# Designing a minibinder for a phage tail assembly chaperone

The target is the phage tail assembly chaperone protein (E, or 41 or 14) from Alphaproteobacteria, or possibly one domain of it.

Target sequence: MNLPYSITTQTGTRIDFSFPLHDETGSPVQVNQLVTRLLGALDGEIRTLGEVSNGDVLQALAITLAARAAMIEAPLASSVPLIEQLLGRALRAASEGQRRQPTSGHA

Starting binder sequence: SLEETSLENNVAYLRVMFEEGEEDDDILETLLEIVQVLKKSYGHTAEEAVEILRKAMEEAGLFENFDKAESIYNRGKSLALQGKAEEFIARRKQ

Predicted starting complex, target first:
């Protein structure tokens, strides 16, 4: 089953994603909520800081993932294959995102 | 807003479940999880949450396009207003 996820860029372009969910996903609703909160918090902090390079944003996200995985009560090495699988699937799905203009935007 | 983005994408997931012919109780569980997010993350009462969800489902065309959407929504509303949403979700996770 895939998780539909749509965002609107600062230029008003909509991007429609379809992220594959892992077979053992407990709650697609909770995954969606967490993604929404993370993106919102990130966008808010980028706006507060004013000018943040894309490389710094990607590095911060990678460190966040690694740090959160290390907090799991299991050796980090046992989580790495799952993390790489989840990230690889998500990146592939993101590259297939469908861009469209808002229905009410004629410019 | 974060709430509008969350709701839009959760309702889009419900639409996928209806389109794929998922079982009624699986759709109901998902519906109740959305209600719980509206309550716990966005501060709504159960009454507010079920009405917010109903309006979003209507705007997404779920009642128009899927015959069973109204009955599943009404079951979920009843469970949520009786305070049984978490109990239903928990039993499904066993």
């Amino acid at each position: 089953m895939n998780l539909p996820y749509s965002i609107t860029t600062q230029t008003g372009t909509r991007i429609d994603f379809s992220f594959p969910l892992h077979d053992e996903t407990g709650s697609p609703v909770q995954v969606n909520q967490l993604v929404t909160r993370l993106l919102g918090a990130l966008d808010g902090e980028i706006r507060t800081l004013g000018e943040v390079s894309n490389g710094d944003v990607l590095q911060a996200l990678a460190i966040t993932l690694a740090a959160r995985a290390a907090m799991i009560e299991a050796p980090l090495a046992s989580s790495v294959p799952l993390i790489e699988q989840l990230l690889g699937r998500a990146l592939r799905a993101a590259s297939e995102g469908q861009r469209r203009q808002p229905t009410s935007g004629h410019a | 807003s974060l709430e509008e983005t969350s709701l839009e994408n959760n309702v889009a997931y419900l639409r996928v479940m209806f389109e794929e012919g998922e079982e009624d109780d699986d759709i109901l569980e998902t519906l109740l999880e959305i209600v719980q997010v509206l309550k716990k993350s966005y501060g709504h009462t159960a009454e507010e949450a079920v009405e917010i969800l109903r309006k979003a489902m209507e705007e997404a065309g779920l009642f128009e396009n899927f015959d069973k959407a109204e009955s599943i929504y009404n079951r979920g509303k009843s469970l949520a207003l009786q305070g049984k949403a978490e109990e239903f979700i928990a039993r499904r996770k066993q």

Every structure and binding effect here is a computational prediction, with no laboratory measurement behind it.

1. What do E8Q and E20I, both in the binder's first helix, do to the starting design? The variant is predicted to bind worse. Glu8 forms a salt bridge with target Arg14, which neutral Gln8 only grazes. Ile20 reaches target Met1 better than Glu20 does, but binder Val16 and Glu22 lose their contacts. The missing charge pair is a plausible cause.

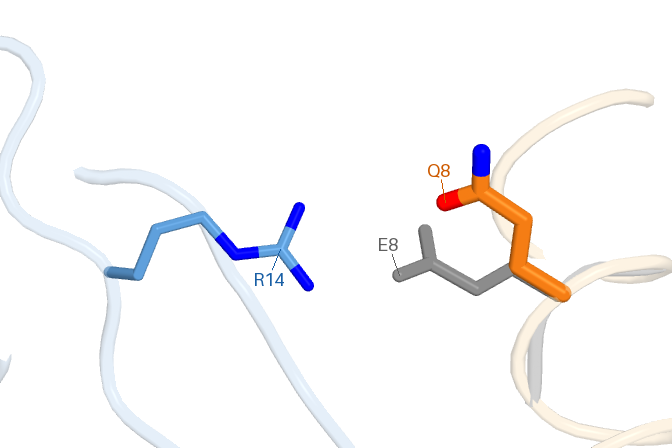
E8Q beside target Arg14, with the old side chain gray, the new one orange and target residues blue. The close-ups each come from a single predicted structure, whose polar contacts are dashed; the text goes by what most predictions agree on, which may be fewer bonds.

2. How does the starting design take N9L in helix 1, with E33S and Y42I in helix 2? Predicted binding is far worse. The original residues all make hydrogen bonds to the target: Asn9 to the Ser6 backbone, Glu33 to Ser27 and Tyr42 to Gln33. Leucine and isoleucine side chains cannot do this, and serine is short. The complex cannot be modelled reliably, so the cause stays uncertain.

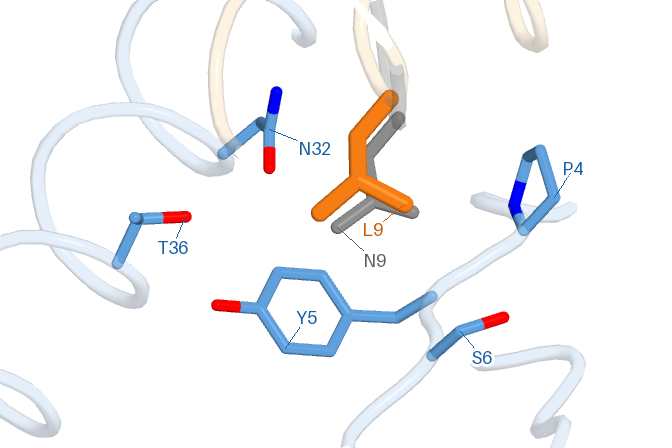
N9L with target Pro4, Tyr5, Ser6, Asn32 and Thr36.

3. What follows from L2D and V16D in helix 1, plus H44R in a loop? This design is predicted to bind better and becomes the best design so far. Asp2 rests against target Thr36 as Leu2 did, Asp16 loosens the contact with target Pro4, and position 44 stays off the interface. Binder Glu22 also loses target Met1. These contacts do not explain the gain.

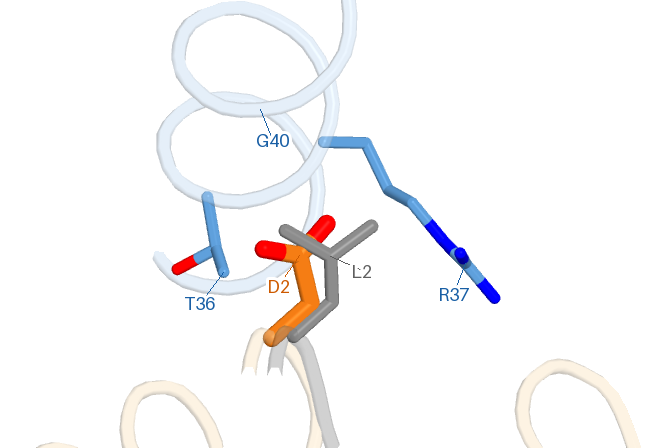
L2D with target Thr36, Arg37 and Gly40.

4. What happens with I34Y and V37I in helix 2? The pair is predicted to bind worse than the best design so far. Both larger residues keep their target partners, Val29 and Gln33 respectively. Binder Asp2 trades target Thr36 for a salt bridge to Arg37, while binder Ser6 loses its backbone hydrogen bond to target Asn32 and binder Asn10 leaves target Val29. The added bulk may displace helix 1.

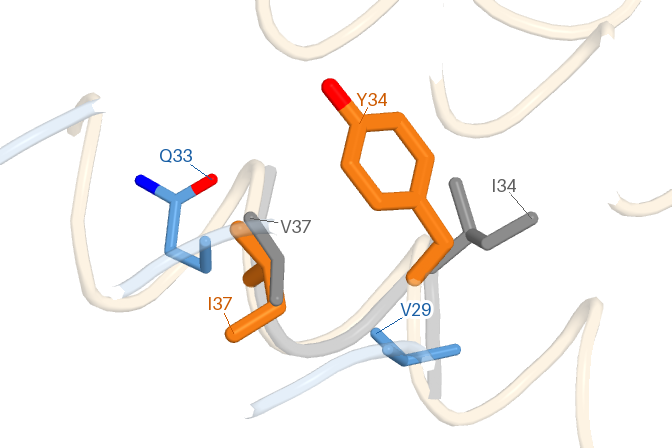
V37I and I34Y with target Val29 and Gln33.

5. What about T5I in helix 1, T30I in helix 2 and S71D in helix 4? Better binding is predicted, and all three are carried forward. Thr30 only brushed target Val29, whereas Ile30 lies against both Pro28 and Val29, a nonpolar patch that probably suits it. Ile5 keeps the contact with target Thr36, and position 71 is outside the interface. No replacement can be credited alone.

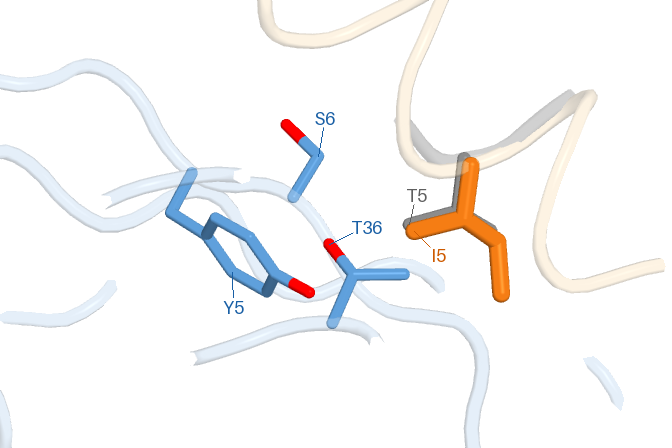
T5I with target Tyr5, Ser6 and Thr36.

6. How do S6T and N9S fare in helix 1? Together they are predicted to bind worse. Thr6 keeps serine's hydrogen bonds to target Asn32 and Gln33 and adds contact with Thr36. Ser9, however, gives up target Tyr5 and moves its hydrogen bond from the target's Ser6 backbone to that of Pro4. The shorter side chain may fit this strand less well.

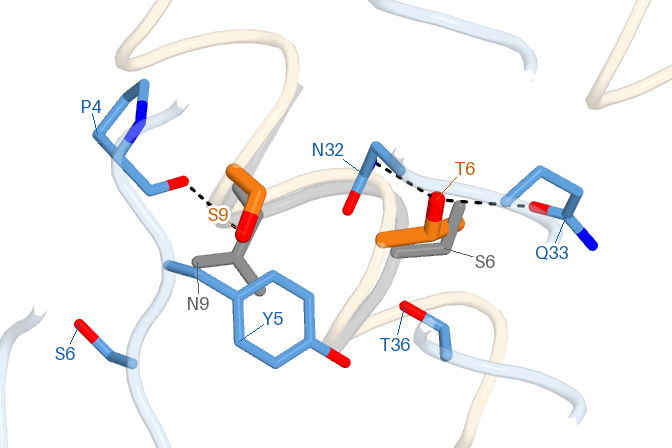
S6T and N9S with target Pro4, Tyr5, Ser6, Asn32, Gln33 and Thr36.

7. What is the effect of I5L and I30W? The variant is predicted to bind far worse. Ile5 lay against target Thr36 and Ile30 against target Pro28 and Val29, but now no dependable binding arrangement emerges. Tryptophan may be too large for that patch, though leucine's different branching could also matter.

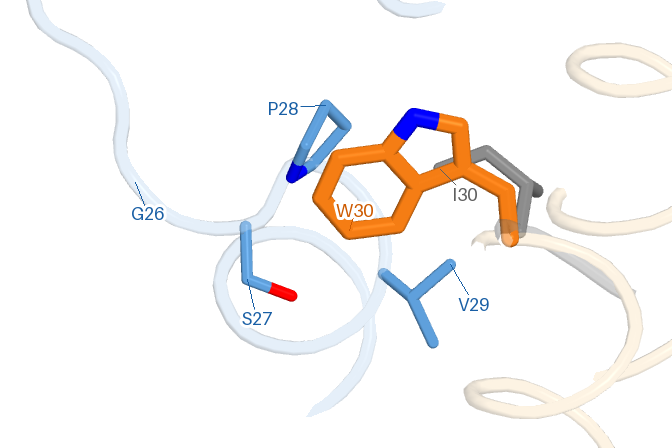
I30W with target Gly26, Ser27, Pro28 and Val29.

8. What comes of E33D and S41T in helix 2? The prediction is for worse binding. Asp33 preserves glutamate's hydrogen bond to target Ser27 and its contact with Val29. Thr41 loses the backbone hydrogen bond that Ser41 made with target Arg37, and neighbouring Tyr42 also leaves that arginine. Threonine's extra methyl group may disturb this end of the helix.

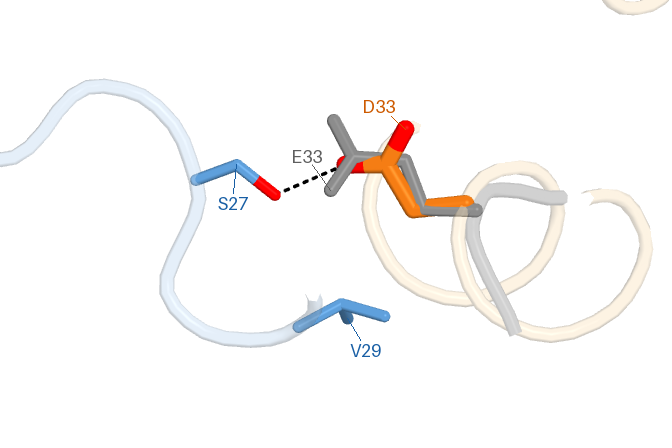
E33D with target Ser27 and Val29.

9. What do T45S in a loop, E47K in helix 3 and Q82E in helix 4 change? Predicted binding stays about the same, and none is kept. These positions make no lasting contact with the target before or after, which probably explains why even a charge reversal has little effect.

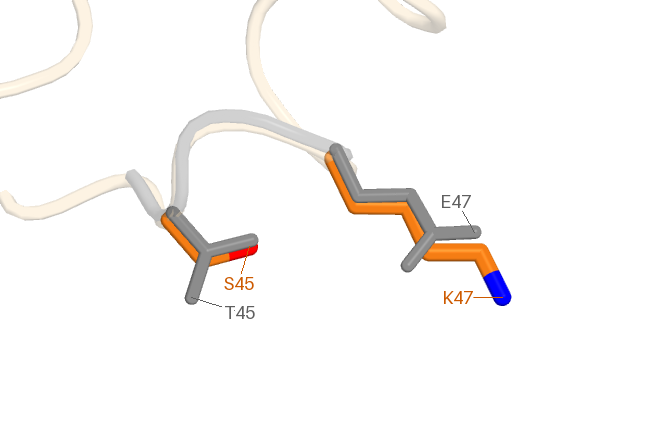
T45S and E47K, with no target residue near enough to draw.

10. How does the binder respond to N9Y, N10I and V37T? It is predicted to bind far worse. Tyr9 keeps the hydrogen bond to the target's Ser6 backbone and spreads over Pro4 to Ser6, while Thr37 still meets target Gln33. Ile10 adds target Pro28 but forfeits asparagine's hydrogen bond to Asn32, and binder Asp2 and Ile5 both leave target Thr36. The wider packing apparently cannot offset these losses.

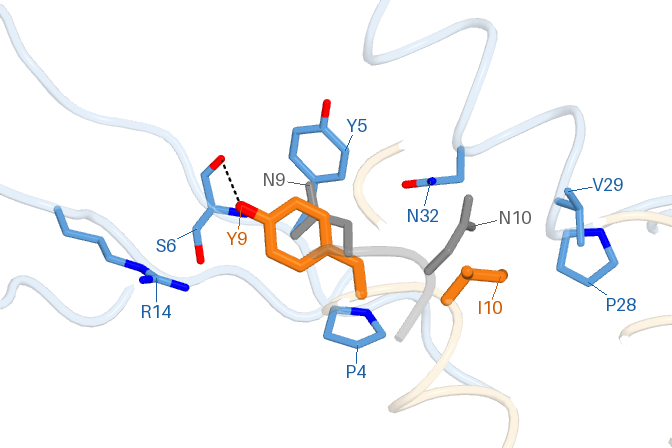
N9Y and N10I with target Pro4, Tyr5, Ser6, Arg14, Pro28, Val29 and Asn32.

11. What results from S6T, A12Y and I30F? Far worse binding is predicted, and the binder's placement is too uncertain to interpret. Previously, binder Ser6 bonded to target Asn32 and Gln33, Ala12 sat against target Pro4, and Ile30 covered target Pro28 and Val29. Since Thr6 permitted a defined complex in trial 6, crowding by the aromatic rings is the likelier explanation.

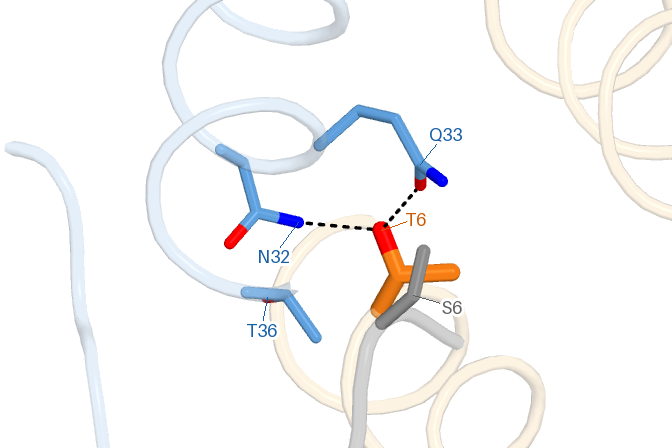
S6T with target Asn32, Gln33 and Thr36.

12. Where do Y13S, D16V and E33D lead? This combination is predicted to bind far worse. In helix 1, Tyr13 spans target Met1, Pro4 and Pro28, but little Ser13 reaches only Pro4. Val16 regains its contact with Pro4, and Asp33 keeps glutamate's partners, so removing the broad ring looks like the main cost.

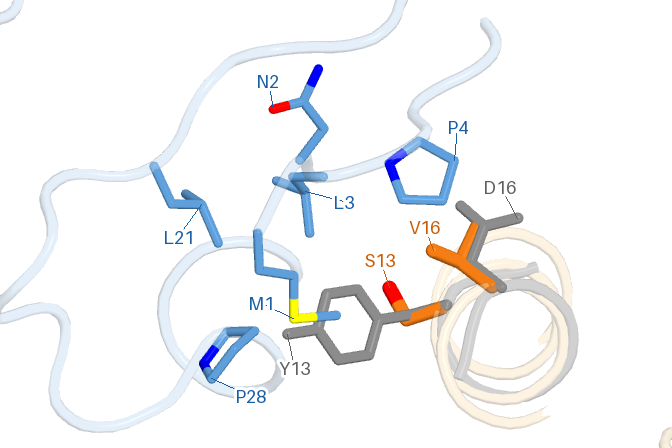
Y13S and D16V with target Met1, Asn2, Leu3, Pro4, Leu21 and Pro28.

13. What if N9T is combined with E33V and I34M? The result is predicted to bind far worse. Thr9 touches target Leu3, Tyr5 and Asn32 but, like Ser9, shifts its hydrogen bond from the target's Ser6 backbone to that of Pro4. Val33 and Met34 stay against target Val29, yet valine cannot keep the bond to Ser27. The altered polar contacts may be responsible.

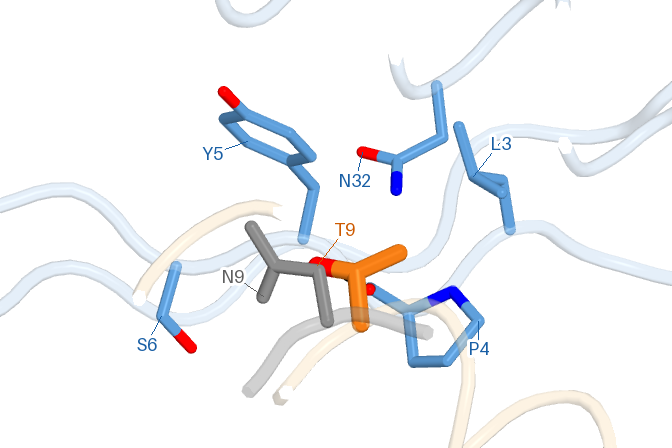
N9T with target Leu3, Pro4, Tyr5, Ser6 and Asn32.

14. How do I5M and E33R compare with the best design so far? They are predicted to bind worse. Flexible Met5 only skims target Thr36, where Ile5 sat firmly. Arg33 lies along target Ser27 and Val29 without the hydrogen bond that Glu33 made to the serine. Either loss could contribute.

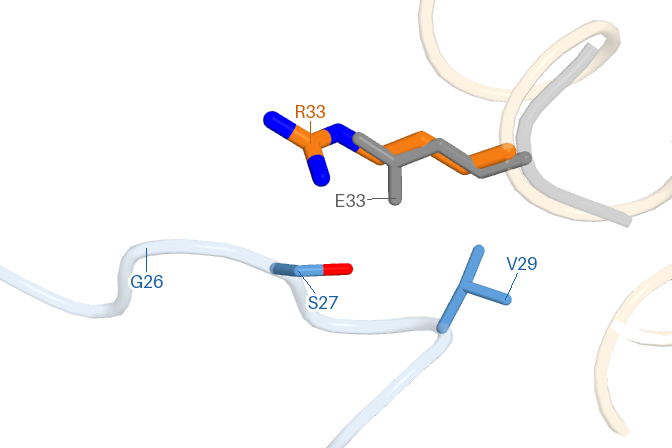
E33R with target Gly26, Ser27 and Val29.

15. What is the outcome of S6T, A12V and I34W? Binding is again predicted to be worse. Thr6 retains the bonds to target Asn32 and Gln33, and Val12 still meets target Pro4. Trp34, despite its size, hardly reaches target Val29, which suggests a poorer fit than isoleucine. A salt bridge gained between binder Asp2 and target Arg37 does not rescue the design.

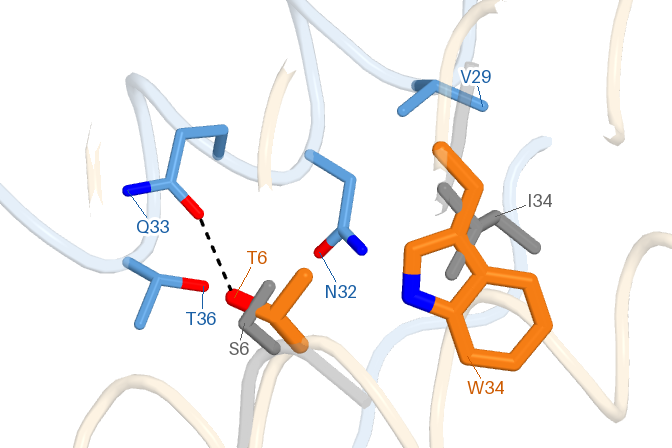
S6T and I34W with target Val29, Asn32, Gln33 and Thr36.

16. What do N10D and E47K bring? The design is predicted to bind better, and both replacements are kept. Asp10 holds asparagine's contact with target Val29 and its hydrogen bond to Asn32, which a charged acceptor may strengthen. Binder Asp2 gains the salt bridge to target Arg37, and binder Ser6 adds bonding to target Asn32 and contact with Thr36. Lys47 is off the interface and was part of the neutral trial 9, so Asp10 is the likelier contributor.

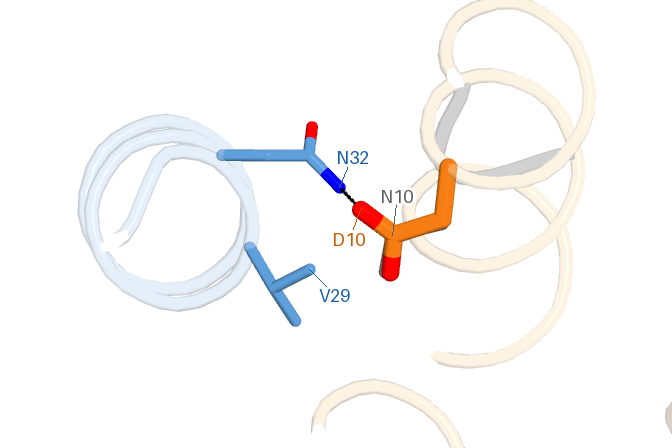
N10D with target Val29 and Asn32.

17. What happens with D2E, Y42D and the loop replacement E22L? Predicted binding becomes far worse. Glu2 keeps target Thr36 but loses the salt bridge to Arg37. Asp42 abandons the tyrosine's contacts with target Gln33 and Arg37, and binder Val37 and Ser41 lose their holds on those residues too. Leu22 gains target Met1, apparently too little to make up for loosening helix 2.

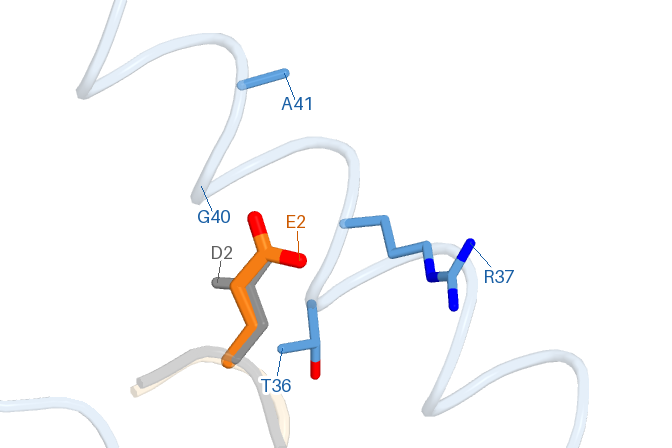
D2E with target Thr36, Arg37, Gly40 and Ala41.

18. How does helix 1 take D2V, D10L and Y13L? With these, the design is predicted to bind far worse. Val2 and Leu10 still touch target Arg37 and Asn32 respectively, but cannot supply the aspartates' salt bridge and hydrogen bond. Leu13 keeps target Pro4 and Pro28 while losing Met1 and Leu3, and binder Ser6 lets go of target Asn32 and Thr36. Nonpolar contact seems a poor substitute here.

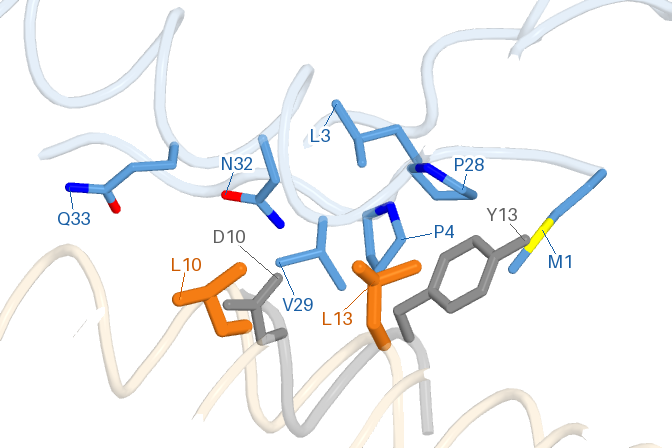
Y13L and D10L with target Met1, Leu3, Pro4, Pro28, Val29, Asn32 and Gln33.

19. What follows from E8I, N9D and I30M? The variant is predicted to bind far worse, and no trustworthy complex is obtained. Isoleucine cannot form Glu8's salt bridge with target Arg14, aspartate lacks the amide donor that Asn9 may offer the target's Ser6 backbone, and methionine is floppier than Ile30 on target Pro28 and Val29. Any of these could matter.

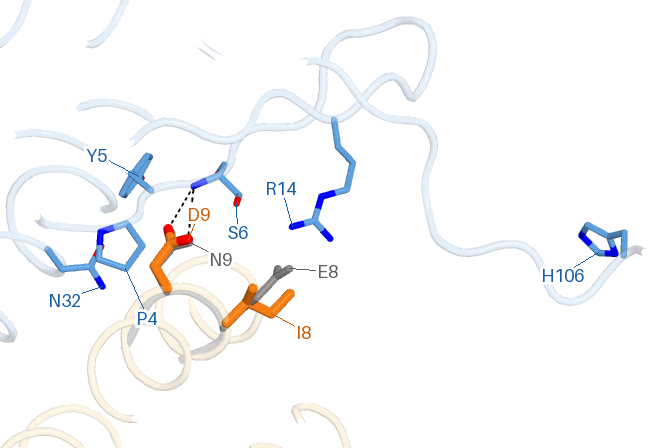
N9D and E8I with target Pro4, Tyr5, Ser6, Arg14, Asn32 and His106.

The best design overall comes from trial 16 and carries L2D, T5I, N10D, V16D, T30I, H44R, E47K and S71D. It is predicted to bind far better than the starting design, with a confidently modelled interface.

Final binder sequence: SDEEISLENDVAYLRDMFEEGEEDDDILEILLEIVQVLKKSYGRTAKEAVEILRKAMEEAGLFENFDKAEDIYNRGKSLALQGKAEEFIARRKQ

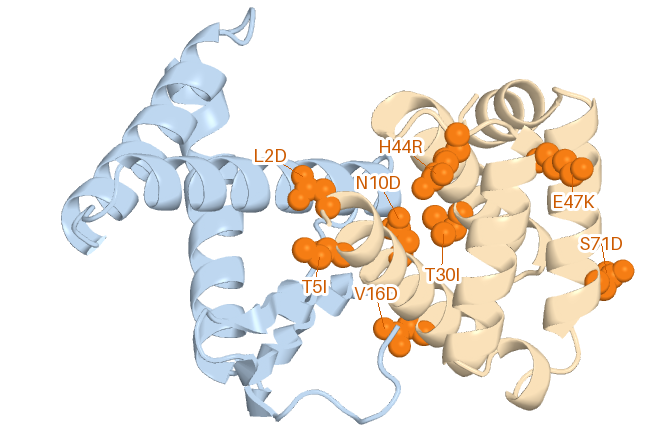
The final complex, with the target pale blue, the binder pale orange and the side chains that differ from the start as orange spheres.

For this target, the predictions favor an interface carried by binder helices 1 and 2, although replacements came in groups and individual preferences are inferred. Acidic residues suit binder positions 2, 8, 10 and 33, facing target Arg37, Arg14, Asn32 and Ser27 respectively. Binder Ser6 and Ser41 supply hydrogen bonds to the target helix, and Asn9 bonds to the backbone of the target strand. The modelled packing favors isoleucine at binder position 5 against target Thr36, Ile30, Ile34 and Val37 around target Val29, and a small Ala12 against target Pro4. Broad tyrosine rings suit binder position 13, over the target's N-terminus and Pro28, and position 42, over target Gln33 and Arg37.

The predictions argue against aromatic bulk at binder positions 12, 30 and 34, shrinking either tyrosine, replacing Asn9, and trading hydrogen bonds or salt bridges for nonpolar contact.